User: Which surface of the target, a DUF192 domain-containing protein from Bacillota, does this minibinder cover?

Target sequence: MIYNHTKRNIVCQEVETAFTFVARFKGLMFREQINATKGLLLAPCDSVHMFFMRFPIDVVFIDKHYKVVGIELGLKPWRMSRRYKTARFALELPAGRAKDSGVVVGDVLELK

Starting binder: SLEKRIAFLRFPVQFLEGAREFARAAMHSSNGQDRRDARELYEKVERYLKRYRRKLAEAEAQQ

Reply: Its two helices cover a largely hydrophobic patch: the target's helical Phe21, Val22, Phe25 and Lys26, and loop residues including Thr20, Phe30, Phe51, Phe52 and Trp78. All structures and binding changes here are computed, not measured.

User: So if I mutate the binder's phenylalanine 22 to methionine, does predicted binding go down?

Reply: No, it goes up, and this becomes the working design. Met22 keeps the target's Phe21 and Phe25 but gives up Val22, while binder Glu40 gains a salt bridge to target Lys26. A flexible chain may fit between those rings more easily.

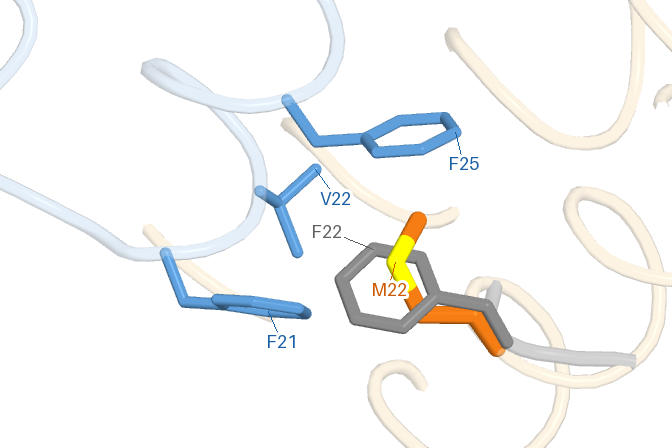
Phenylalanine 22 to methionine beside Phe21, Val22 and Phe25, with the old side chain gray, the new orange and the target blue. Here and below, any dashes link polar atoms that lie close in one sampled model; the text goes by what most predictions agree on, which may be fewer bonds.

User: Can proline 12 to phenylalanine be regarded as beneficial?

Reply: No, it is predicted to be highly detrimental. Pro12, in the first helix, rests against the target's Phe52 and Trp78. The candidate has no reliable pose, possibly because a large ring lacks room there.

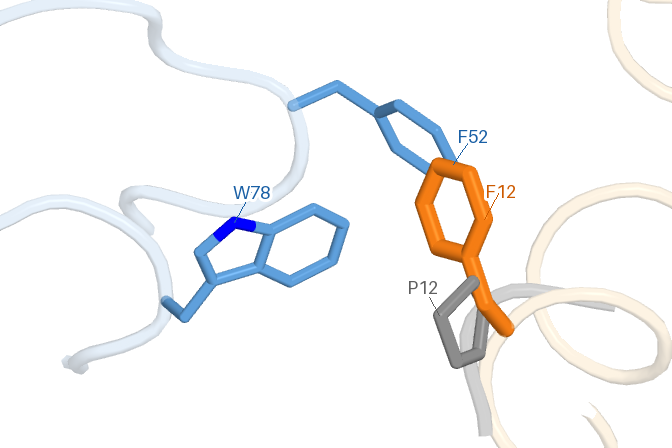
Proline 12 to phenylalanine, overlaid on the earlier pose, near target Phe52 and Trp78.

User: Is combining phenylalanine 11 to lysine, phenylalanine 15 to arginine and valine 45 to threonine an improvement or a regression?

Reply: A large predicted regression, with no dependable pose. Phe11 lies against the target's Phe51 and Trp78, Phe15 against its Phe25, Phe51 and Phe52, and Val45 grazes its Phe30. Charges probably suit this oily surface poorly, though no mutation is isolated.

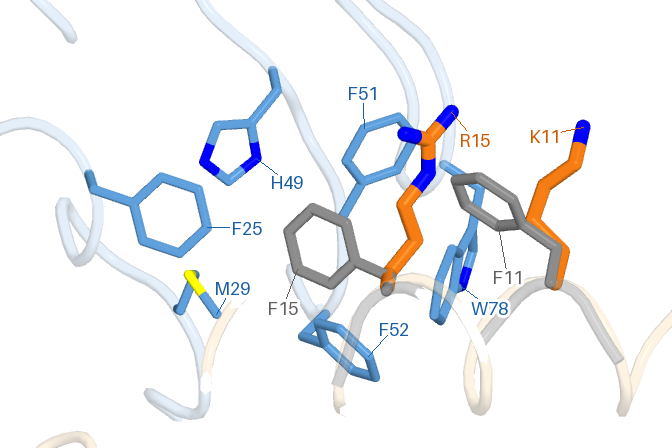
Phenylalanine 11 to lysine and phenylalanine 15 to arginine, near target Phe25, Phe51, Phe52 and Trp78.

User: If I introduce phenylalanine 15 to alanine, leucine 16 to methionine and leucine 41 to isoleucine, does binding drop?

Reply: Yes, it is predicted to. On the target, Ala15 reaches only Phe51, Met16 adds Trp78 to Phe52, and Ile41 keeps Phe25 and Lys26 but loses Val22. Thinner packing may outweigh a new salt bridge between binder Asp37 and target Lys26.

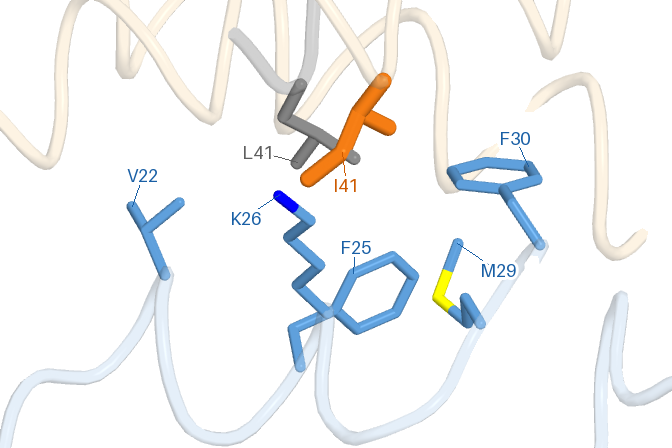
Leucine 41 to isoleucine, near target Val22, Phe25 and Lys26.

User: Are alanine 38 to glutamate, leucine 41 to proline and valine 45 to phenylalanine beneficial together?

Reply: No, they are predicted to be very harmful, leaving the pose uncertain. Ala38 and Val45 only brush the target, whereas Leu41 sits on its Val22, Phe25 and Lys26. Proline could disrupt the second helix, and the larger replacements could crowd the interface.

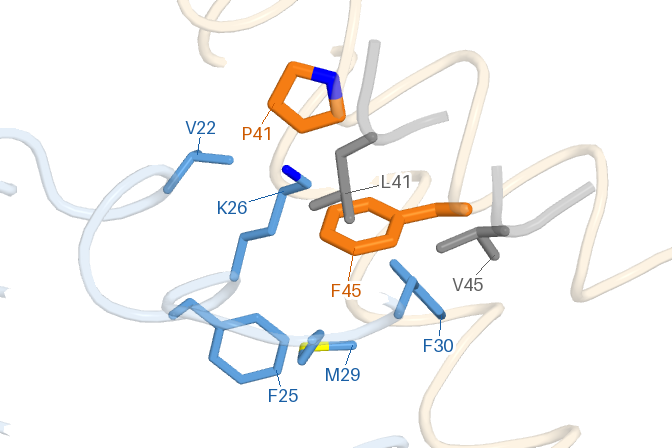
Leucine 41 to proline and valine 45 to phenylalanine, near target Val22, Phe25, Lys26 and Phe30.

User: Is phenylalanine 15 to tyrosine an improvement or a regression?

Reply: A predicted regression. Tyr15 keeps the aromatic contacts and adds a hydrogen bond to the target's His49, while binder Leu41 loses target Val22. Burying the hydroxyl may cost more than that bond returns.

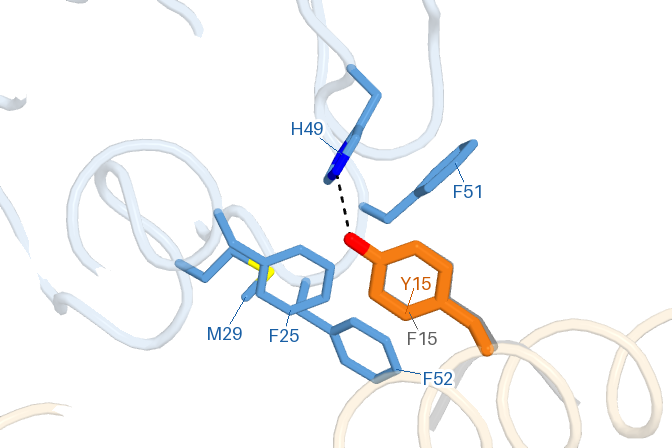
Phenylalanine 15 to tyrosine, among target Phe25, His49, Phe51 and Phe52.

User: So if I introduce aspartate 37 to lysine, does predicted binding go down?

Reply: Yes, sharply. Asp37, in the second helix, touches the target's Val22, but the lysine candidate cannot be placed confidently. Repulsion from the target's nearby Lys26 is a plausible cause.

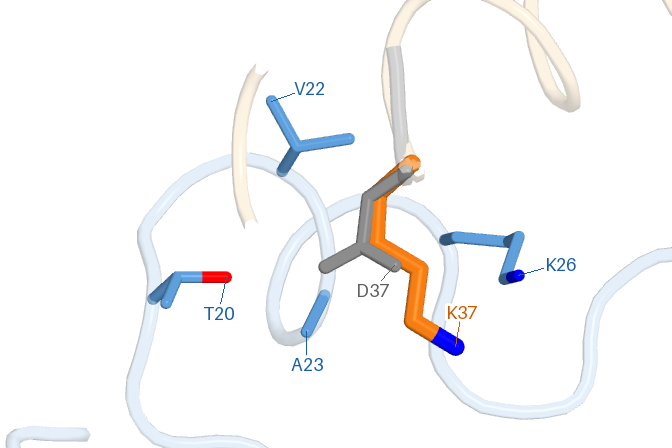
Aspartate 37 to lysine, overlaid on the earlier pose, near target Thr20, Val22 and Lys26.

User: Can methionine 22 to phenylalanine, glutamate 40 to tyrosine and lysine 44 to tryptophan be considered beneficial?

Reply: No, the set is predicted to be strongly detrimental, with no trustworthy pose. It undoes the first gain, removes the acid paired with target Lys26, and adds bulk where Lys44 meets target Phe30. Any of these could contribute.

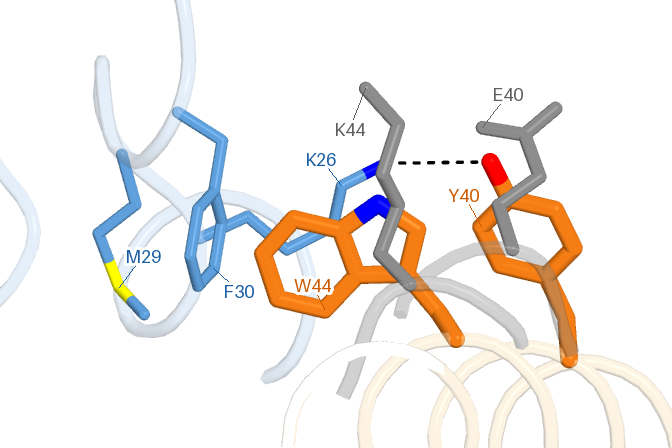
Glutamate 40 to tyrosine and lysine 44 to tryptophan, near target Lys26 and Phe30.

User: How does phenylalanine 15 to threonine with leucine 16 to methionine compare with the working design?

Reply: It is a large predicted regression, and its pose is unresolved. Both original residues contact the target's Phe52. Small, polar threonine probably cannot replace the ring, although methionine's share is unknown.

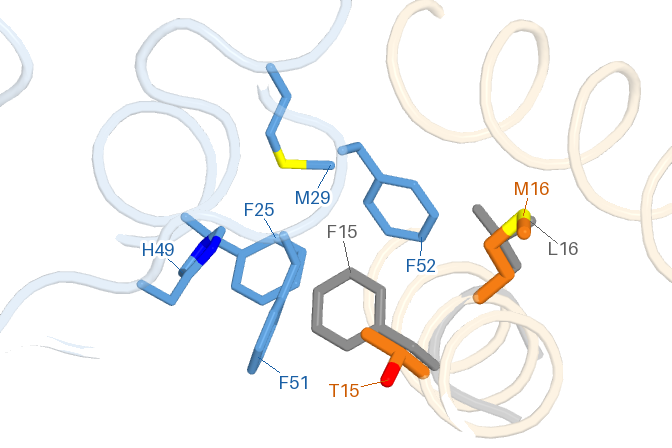
Phenylalanine 15 to threonine and leucine 16 to methionine, near target Phe25, Phe51 and Phe52.

User: If I introduce proline 12 to serine, does binding fall?

Reply: No, it is predicted to rise, making this the working design. Ser12 only skims the target's Phe52 and Trp78, where proline sat firmly, but binder Phe8 now reaches Trp78. Removing proline may relax the helix without adding bulk.

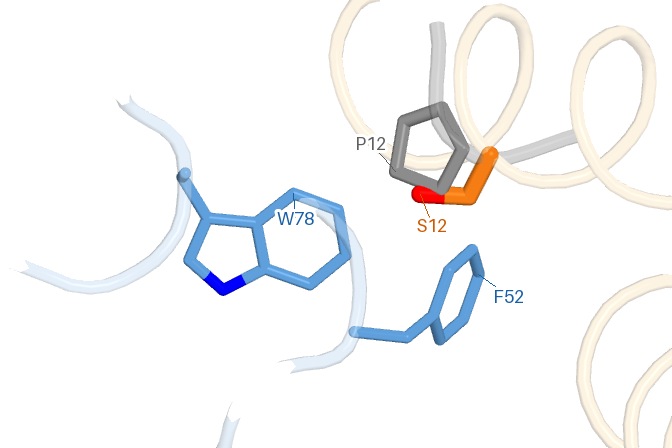
Proline 12 to serine, beside target Phe52 and Trp78.

User: Are aspartate 34 to glutamate and lysine 44 to leucine beneficial as a pair?

Reply: Yes, predicted binding improves greatly, and both enter the working design. Asp34 touches only the target's Thr20; the longer Glu34 also reaches Val22 and hydrogen bonds to the backbone of Phe21 and Val22, apparently capping the start of that helix. Leu44 keeps target Phe30 in contact and offers it a more hydrophobic partner. Their shares cannot be separated.

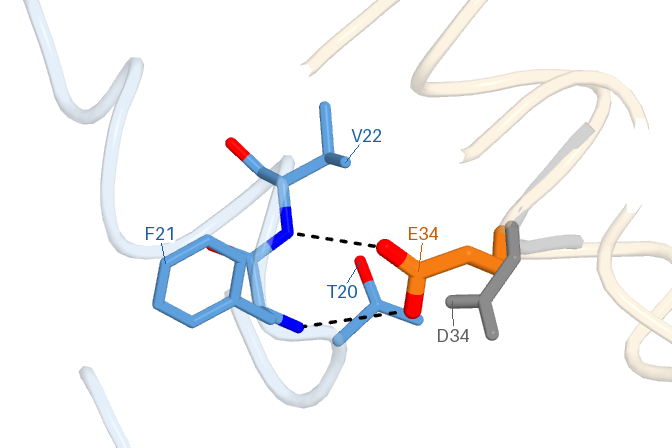
Aspartate 34 to glutamate, beside target Thr20, Phe21 and Val22.

User: Is leucine 16 to tyrosine an improvement or a regression?

Reply: A large predicted regression. Like leucine, Tyr16 contacts the target's Phe30 and Phe52, while binder Phe11 shifts from target Phe51 to Phe52. The contacts do not explain a loss this big.

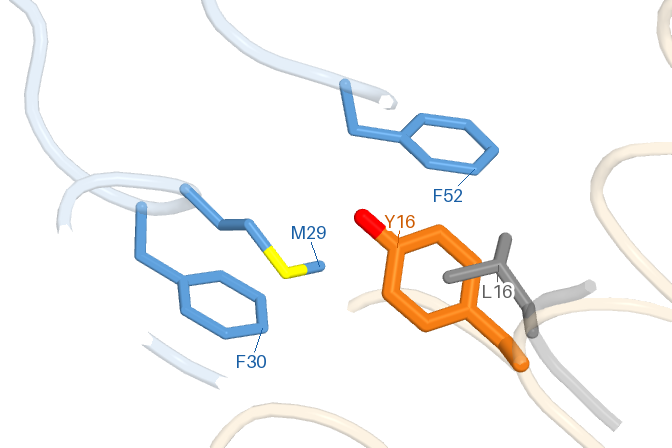
Leucine 16 to tyrosine, near target Phe30 and Phe52.

User: So if I introduce glutamate 34 to glutamine, does predicted binding go down?

Reply: No, it holds about steady, and the working design keeps glutamate. Gln34 makes the same contacts and backbone hydrogen bonds, suggesting that reach and hydrogen bonding matter more than negative charge.

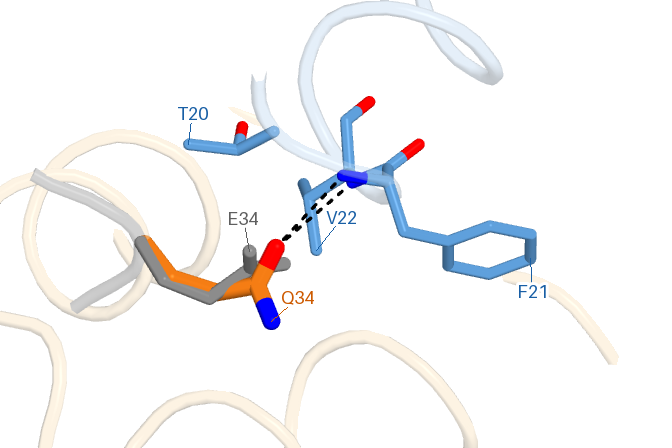
Glutamate 34 to glutamine, beside target Thr20, Phe21 and Val22.

User: Can phenylalanine 15 to serine be regarded as beneficial?

Reply: No, it is predicted to be severely detrimental. Ser15 retains the target's Phe52 but loses Phe25 and Phe51, probably leaving a hydrophobic gap. Binder Tyr48 gains a hydrogen bond to target Arg54, but binder Arg51 also approaches that like charge.

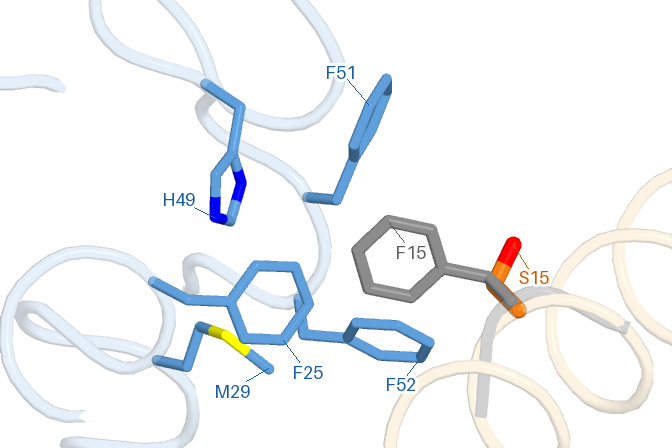
Phenylalanine 15 to serine, among target Phe25, Phe51 and Phe52.

User: Is phenylalanine 8 to lysine with glutamate 34 to lysine an improvement or a regression?

Reply: A large predicted regression, without a credible pose. The pair removes the ring lying on target Trp78, and lysine's side chain cannot accept hydrogen bonds from the target's backbone as Glu34 does. Either could be responsible.

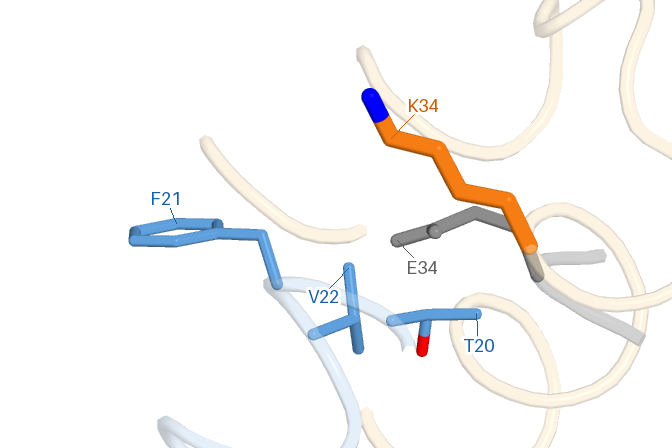
Glutamate 34 to lysine, near target Thr20, Phe21 and Val22.

User: If I introduce arginine 5 to lysine, serine 12 to alanine and aspartate 37 to glutamate, does binding go down?

Reply: No, it is predicted to go up, and all three are kept. Position 5 has no stable target contact either way. Helix-friendly Ala12 lightly touches the target's Phe52 and Trp78. Glu37 keeps aspartate's contact with target Val22 and hydrogen bond to Thr20, and also packs against Thr20. These changes may offset the loss of binder Glu40's salt bridge, but none is isolated.

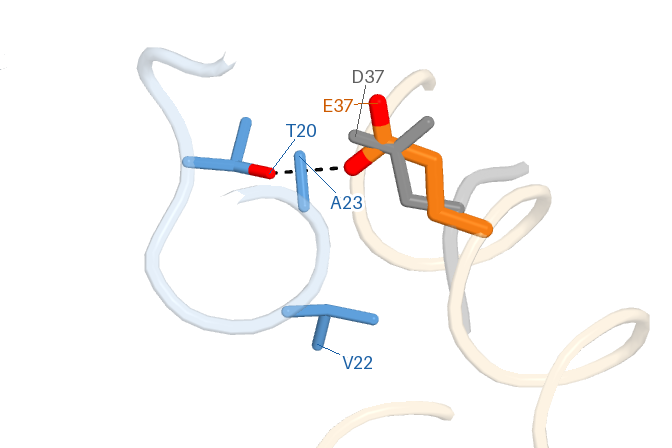
Aspartate 37 to glutamate, beside target Thr20, Val22 and Ala23.

User: Which design comes out best overall?

Reply: That last candidate, which has a confidently modelled interface and far better predicted binding than the start. It carries the new Lys5, Ala12, Met22, Glu34, Glu37 and Leu44.

Final binder: SLEKKIAFLRFAVQFLEGAREMARAAMHSSNGQERREARELYELVERYLKRYRRKLAEAEAQQ

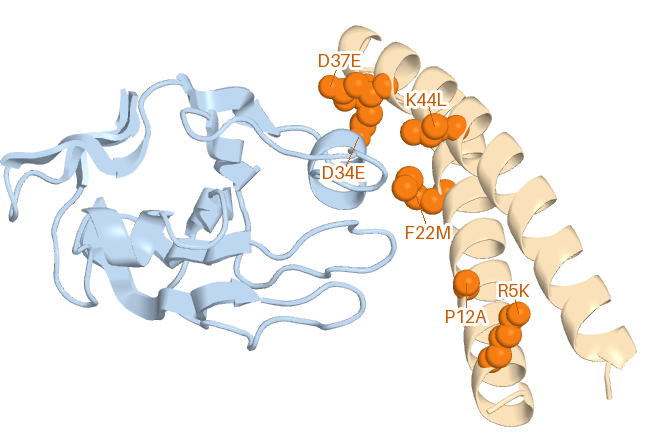
The final complex, with the target pale blue, the binder pale orange and the changed side chains as orange spheres.

User: What does this target want from a binder?

Reply: The predictions favor a hydrophobic face with a polar edge. Binder Phe15 fits among the target's Phe25, Phe51 and Phe52, and every candidate replacing it fares worse. Around it, binder Phe8 covers Trp78, Phe11 covers Phe51, Leu16 and Leu44 meet Phe30, and Met22 and Leu41 meet Phe25. Position 12 does best small and without proline. At the edge, the predictions favor glutamate or glutamine at 34 to bond with the target's backbone, and an acid at 37 beside its Thr20. They argue against bulky rings at 12 and 16, lysine at 37 and, less certainly, lysine at 34, proline at 41 and charges on the aromatic patch.